Engineer: What surface does this nanobody cover on its target, a DUF1934 domain-containing protein from unclassified Bacillota?

The target sequence is: MEFVTDGRLYFRNGAAYVVYEESGVSGMPSGKTVLKVKDDTVRMRRAGGEVNAELYFERGKRFSSTYDTPYGSMGVEVLTNLVENGLDTETGSGKISINYDVSLEGLAEGKNQLTIDIL

The starting nanobody is: QVQLQESGGGLVQAGGSLRLSCAASGRTDSINAMAWFRQTPGKEREFVAAINLSGGKTLYADSVKGRLTISRGNAKNTVSLQMNVLKPDDTAVYYCAALVLNIFPEWDYWGQGTQVTVSS

Analyst: It covers largely hydrophobic strands and their neighbouring loops. Numbering sequentially along each chain, CDR3 lies against target M44, L55, Y67 and V102, CDR1 and CDR2 meet target L107, and the framework rests on target Y71. All structures and binding outcomes here are computed, not measured. Each mutant is compared with the template, the best design so far.

Engineer: Would you expect N32K+Y109P to improve, impair or maintain binding?

Analyst: It likely improves it, and becomes the template. The contacts don't show why: CDR1 position 32 only grazes target A108 and E109 either way, and CDR3 position 109 gives up a faint touch on target V25.

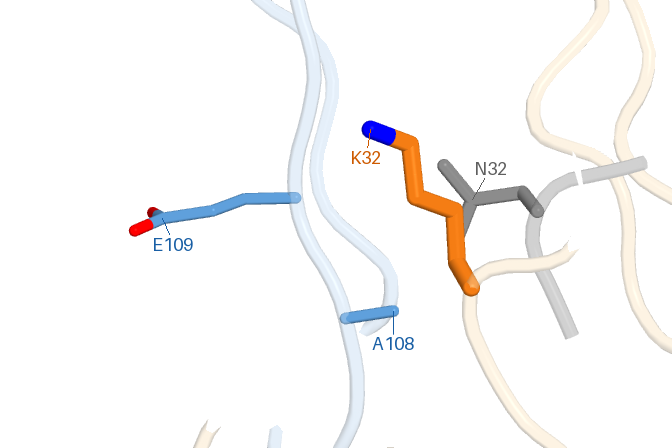
N32K beside target A108 and E109, with the old side chain gray, the new one orange and target residues blue. These views use one predicted model apiece and draw its polar contacts as dashes; the text goes by what most predictions agree on, which may be fewer bonds.

Engineer: Does K57S+L101M+E106R bind worse than the template?

Analyst: Yes, it is predicted to. In CDR3, M101 keeps leucine's contacts and R106 gains a salt bridge to target E50. However, CDR2's shortened S57 loosens from target G106, and binder F104 leaves target L55. The lost packing may outweigh the new charge pair.

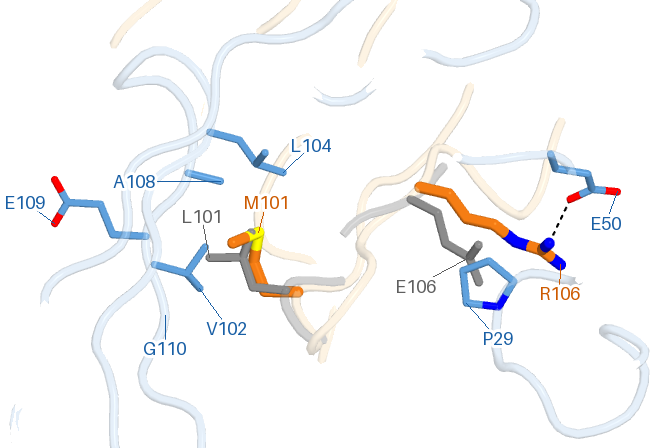
L101M and E106R with target P29, E50, V102 and A108.

Engineer: Is I103L+E106L+D108S a gain in affinity?

Analyst: No, predicted affinity is about unchanged, so the template stays. Within CDR3, L103 trades target L114 for L55 and Y100, L106 reaches target Y67 and L104, and position 108 stays uninvolved. Binder N102 loses its backbone hydrogen bond to target N112, among other losses that may cancel the gains.

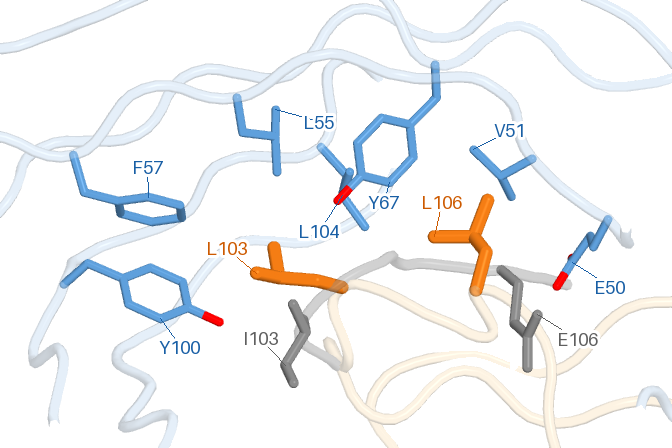
I103L and E106L with target E50, L55, Y67 and Y100.

Engineer: Pick the word for K32N+I51P+P105F+W107M: stronger or weaker?

Analyst: Much weaker in the prediction, with no reliable binding arrangement. CDR3's P105 and W107 lie against target Y67 and L107 in the template. Replacing them may unsettle that loop, while proline at 51 could distort CDR2.

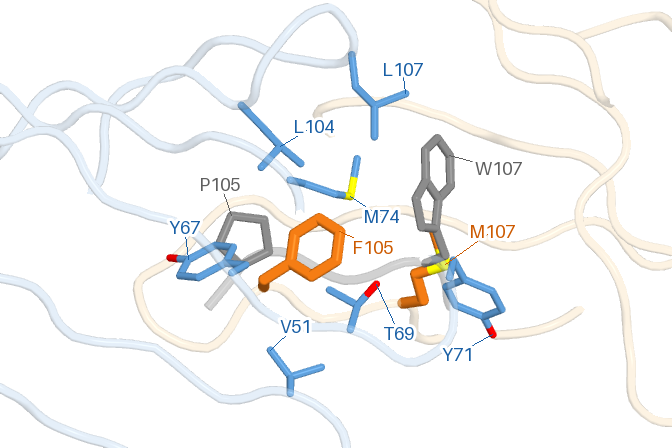
P105F and W107M with target Y67, Y71 and L107.

Engineer: How does F104Y+P105I+E106P+P109Y stack up against the template?

Analyst: Far ahead in predicted binding, so it is the new template. Y104 keeps target M44 and R46, leaves L55 and Y67, reaches F3, M28 and P29, and hydrogen-bonds to target Y20, which phenylalanine's side chain cannot do. I105 meets target P29 and V51, P106 covers target Y67 and M74, and the restored Y109 makes no lasting contact. Binder I103 now settles against target L55, F57 and Y100. CDR3 seems to fit the hydrophobic surface better, though no single mutation can take the credit.

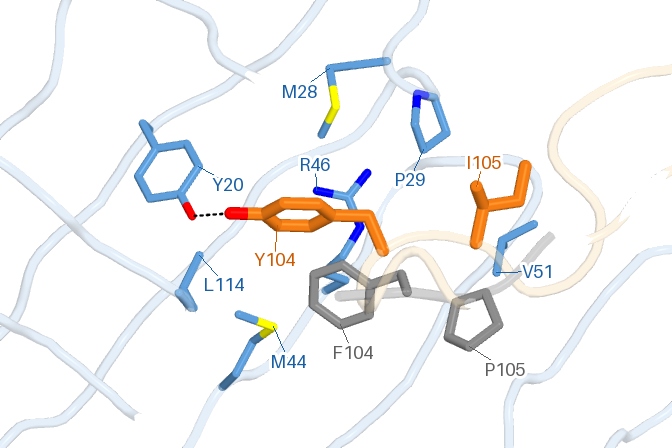
F104Y and P105I with target Y20, M28, P29, M44 and V51.

Engineer: True or false: I51L+L101E+I103V+Y104L costs binding.

Analyst: True, the predicted loss is large, and the pose shifts. E101 abandons leucine's patch around target V102 and A108, plausibly because a carboxylate suits neither it nor nearby target E109. V103 moves there instead, L104 loses the bond to target Y20, and position 51 stays marginal.

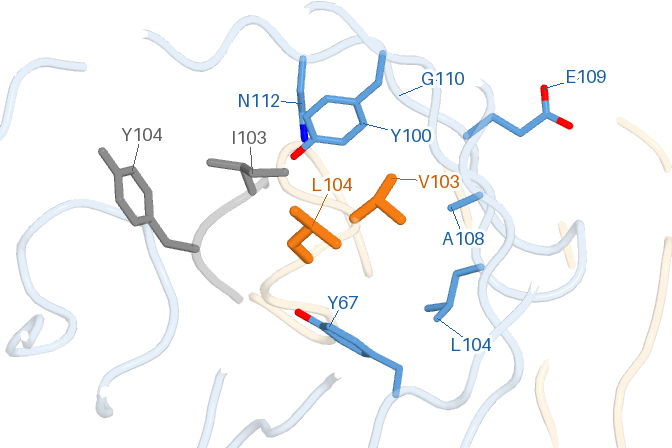
Y104L and I103V with target Y67, L104 and A108, the old binder laid onto the new pose.

Engineer: What is your estimate for N52Y+L99W+P106E?

Analyst: It likely impairs binding severely, and no dependable pose emerges. In the template, CDR2's N52 hydrogen-bonds to the backbone of target L107, and CDR3's L99 touches target L104. Large rings may crowd both sites, while E106 brings charge to proline's hydrophobic spot.

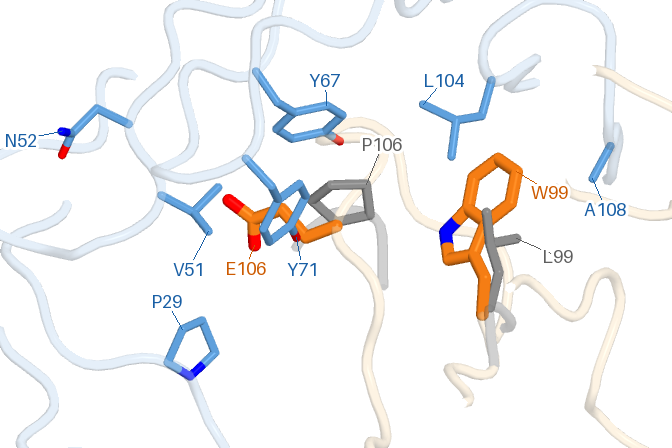
P106E and L99W with target Y67, Y71 and L104, the mutant laid onto the template's pose.

Engineer: Is I51V+N52Y+I103A+I105A a worse binder?

Analyst: Yes, far worse by prediction, and its placement is uncertain. Besides losing N52's amide, it shortens both CDR3 isoleucines. Alanine probably cannot fill their spaces against target L55 and F57, or P29 and V51.

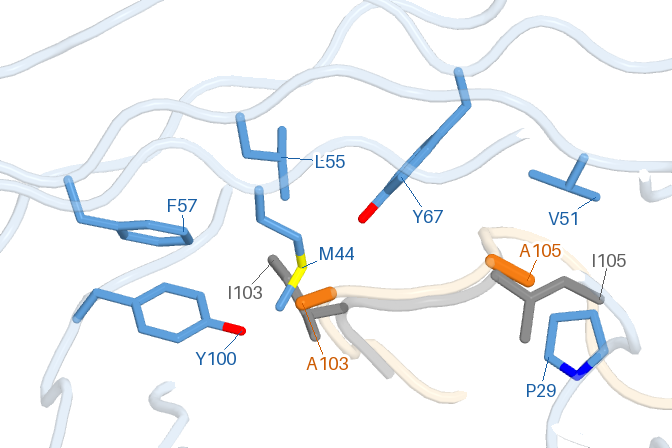
I103A and I105A with target P29, V51, L55 and F57.

Engineer: Does N52L+Y104V+P106S gain affinity?

Analyst: No, predicted affinity falls sharply, without a trustworthy pose. Leucine is close to asparagine in size but cannot make its side-chain bond to target L107. Valine lacks tyrosine's reach toward target Y20, and serine lacks the ring that covers target Y67.

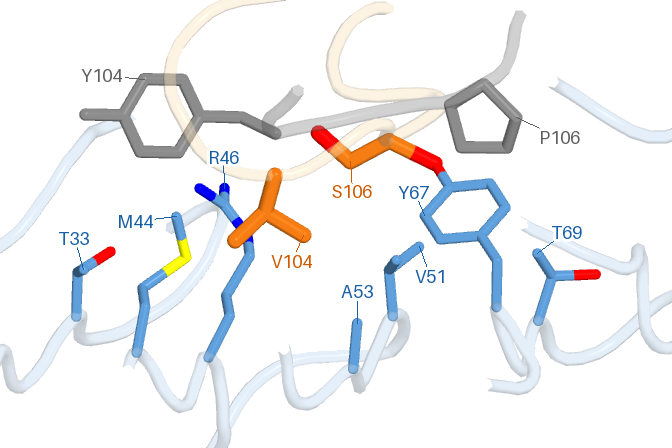
Y104V and P106S with target M44, R46 and Y67.

Engineer: Stronger or weaker with N52K+L99Y+L101R?

Analyst: Much weaker, as modelled, and the complex is poorly defined. Arginine might seem to suit target E109, but L101 also lies on target V102 and L104. Charge there, a long lysine at 52 or a bulky ring at 99 could each disturb the fit.

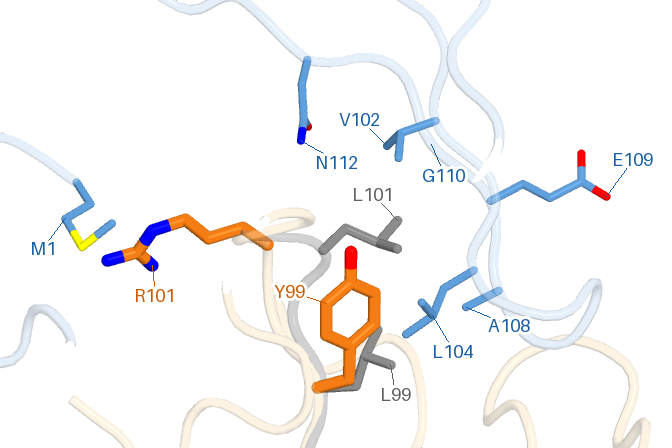
L101R and L99Y with target V102, L104 and E109, the mutant laid onto the template's pose.

Engineer: Where does A33V+I51L+N52I stand against the template?

Analyst: Far behind in predicted binding, with no convincing pose although CDR3 is untouched. CDR1's A33 sits against target L107, where valine may be too large, and I52 cannot hydrogen-bond through its side chain. This suggests the fit around target L107 matters too.

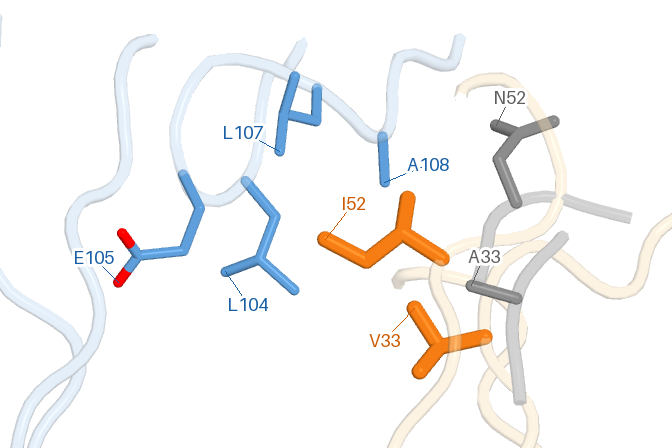
N52I and A33V with target L104, E105, L107 and A108.

Engineer: True or false: L101Y+Y104Q sacrifices some binding.

Analyst: True, a great deal in the prediction. Y101 holds none of leucine's contacts, including the backbone bond to target N112, perhaps because the ring doesn't fit. Q104 keeps only target M28, so polarity alone seems a poor substitute for tyrosine.

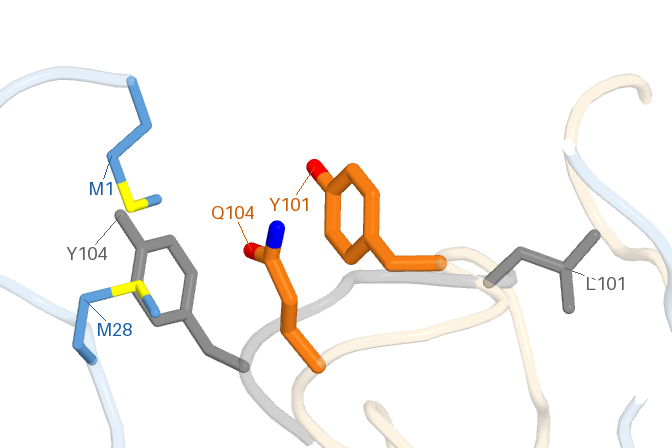
Y104Q and L101Y with target M1 and M28, the old binder laid onto the new pose.

Engineer: Should Y104D+P106M improve, impair or maintain binding?

Analyst: It likely impairs it badly. D104 only brushes target R46 and V51, forming no salt bridge to offset the lost ring. M106 moves from target Y67 and M74 to V51, perhaps because the loop loses proline's constraint.

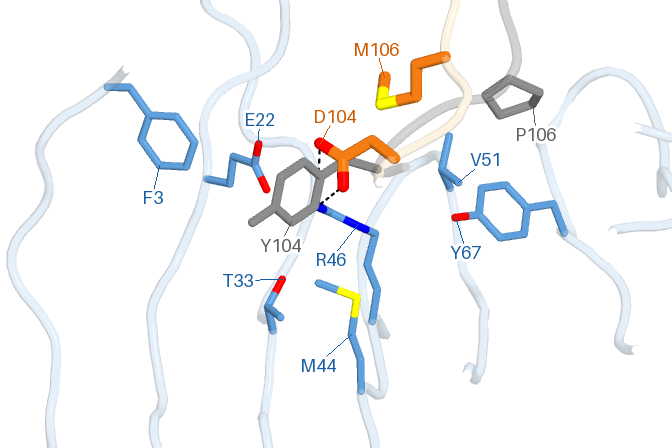
Y104D and P106M with target M44, R46, V51 and Y67.

Engineer: Does N102F+I103L+Y104L bind worse?

Analyst: Yes, predicted binding is far worse. F102 firms up asparagine's slight contact with target M1, but L104 takes over position 103's place at target L55 and Y100, leaving L103 hardly engaged. The loop appears to slip out of register, vacating tyrosine's site.

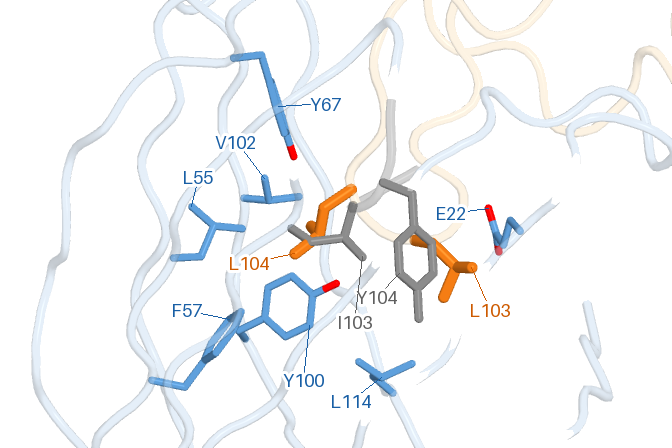
Y104L and I103L with target L55, F57, Y67 and Y100.

Engineer: Is K57F+L59V+V100T a gain in affinity?

Analyst: Yes, predicted affinity improves, making this the template. Binder F57 gives up lysine's hydrogen bond to target G106 but lies across both G106 and L107. V59, also in CDR2, reaches target L107, where leucine only grazed E105. CDR3's T100 just brushes target L104, and binder L99 gains target M74 and A108. Fuller burial of target L107 is a plausible reason.

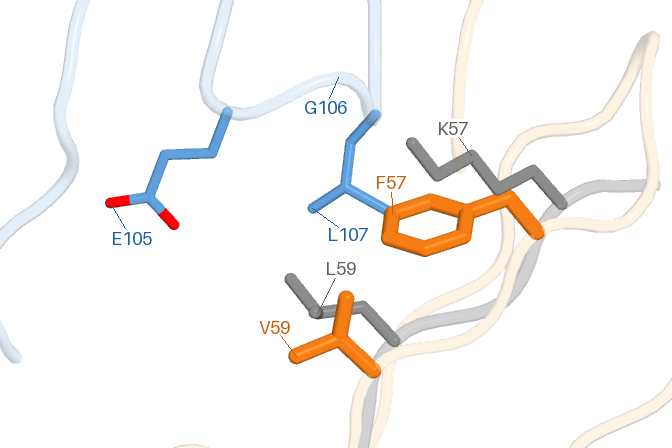
K57F and L59V with target E105, G106 and L107.

Engineer: Is K32I+Y104N+D108W stronger or weaker?

Analyst: Much weaker in the model, with a shifted pose. I32 keeps target A108, and W108 finds target M74 and L107. But N104 hydrogen-bonds to target Y100 instead of Y20, and framework F37 and E44 leave target Y71 and P70. The new contacts apparently cannot replace the old arrangement.

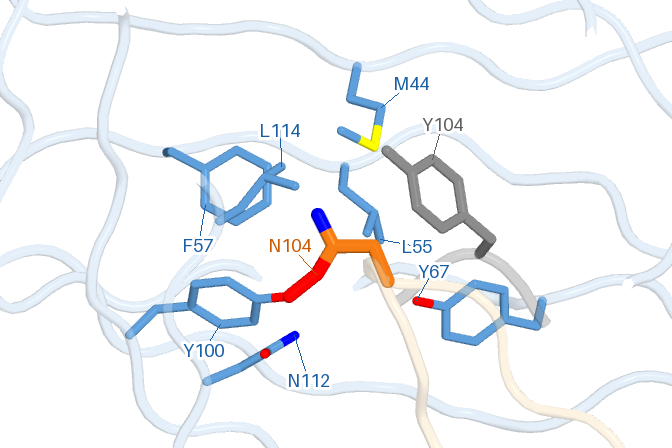
Y104N with target M44, Y67 and Y100.

Engineer: How does Y104F+I105F compare with the template?

Analyst: Far behind, by prediction. F105 keeps target P29 and V51, while F104 keeps target M28 and M44 but loses F3, Y20 and R46. The missing hydroxyl is a likely cause, although the larger neighbour could also displace the ring.

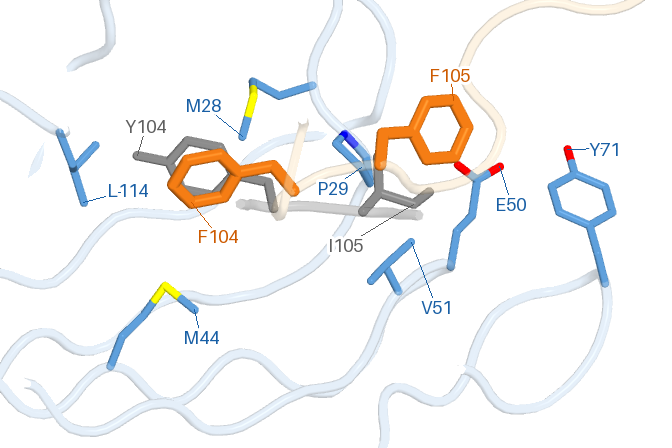
Y104F and I105F with target M28, P29, M44 and V51.

Engineer: True or false: L101D+Y104A loses binding.

Analyst: True, predicted binding drops steeply. D101 disengages from the patch around target V102, as glutamate did, and A104 touches only target P29. Both changes remove hydrophobic bulk that probably anchors CDR3.

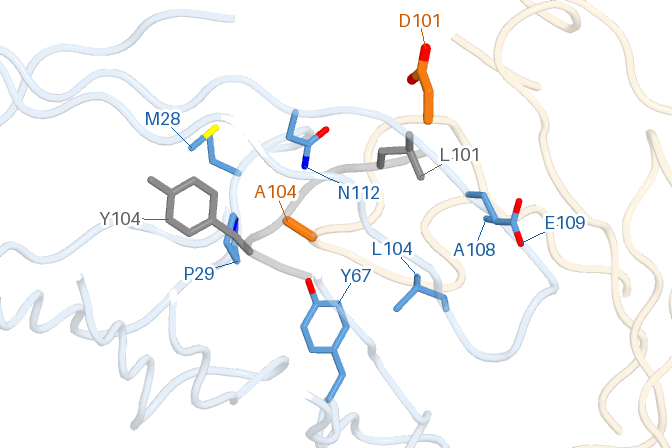
Y104A and L101D with target M28, P29, A108 and E109.

Engineer: What do you expect from I103L+I105T?

Analyst: It likely impairs binding, so the template stays. L103 keeps target F57 and Y100 but trades M44 and L55 for L114. T105 still touches target P29 and V51, with less hydrophobic surface. I103L appeared earlier in a neutral mutant, so the cost may come from threonine or from the remodelled loop's fit.

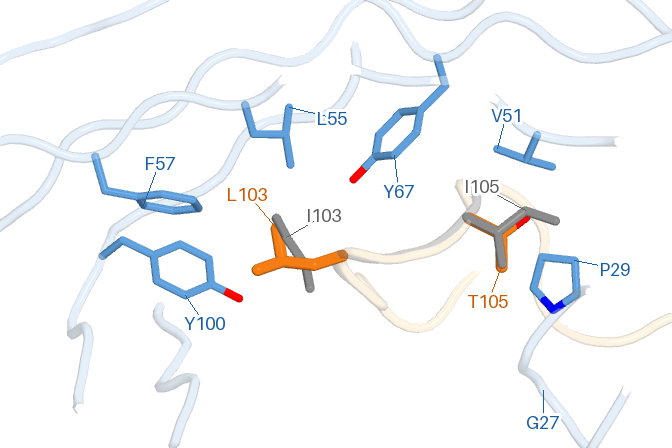
I103L and I105T with target P29, V51, L55 and F57.

Engineer: Which design comes out best overall?

Analyst: The one carrying N32K+K57F+L59V+V100T+F104Y+P105I+E106P. It is predicted to bind far better than the start, with a confidently modelled interface.

Its sequence is: QVQLQESGGGLVQAGGSLRLSCAASGRTDSIKAMAWFRQTPGKEREFVAAINLSGGFTVYADSVKGRLTISRGNAKNTVSLQMNVLKPDDTAVYYCAALTLNIYIPWDYWGQGTQVTVSS

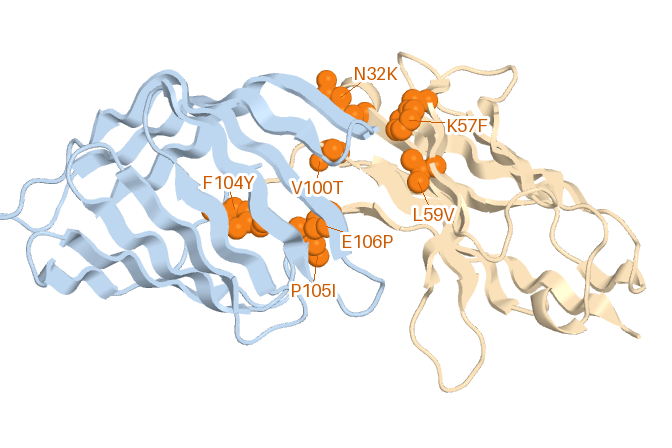
The whole final complex, with the target pale blue, the binder pale orange and side chains that differ from the start as orange spheres.

Engineer: So what does this target want from a binder?

Analyst: The predictions favor a closely fitted, hydrophobic CDR3. That means leucine at 101 against target V102 and A108, isoleucine at 103 against target L55, F57 and Y100, and tyrosine at 104, lying on target M28 and M44 and bonding to Y20. Isoleucine at 105 covers target P29 and V51, and proline at 106 covers target Y67 and M74.

Around target L107, they favor a small A33, hydrogen-bonding N52, and hydrophobic F57, V59 and W107, while the framework rests on target Y71. They disfavor charge at 101, large rings at 99 or 101, smaller side chains at 103 through 105, and replacing N52. Since mutations always come in combination here, each preference for a single position remains an inference.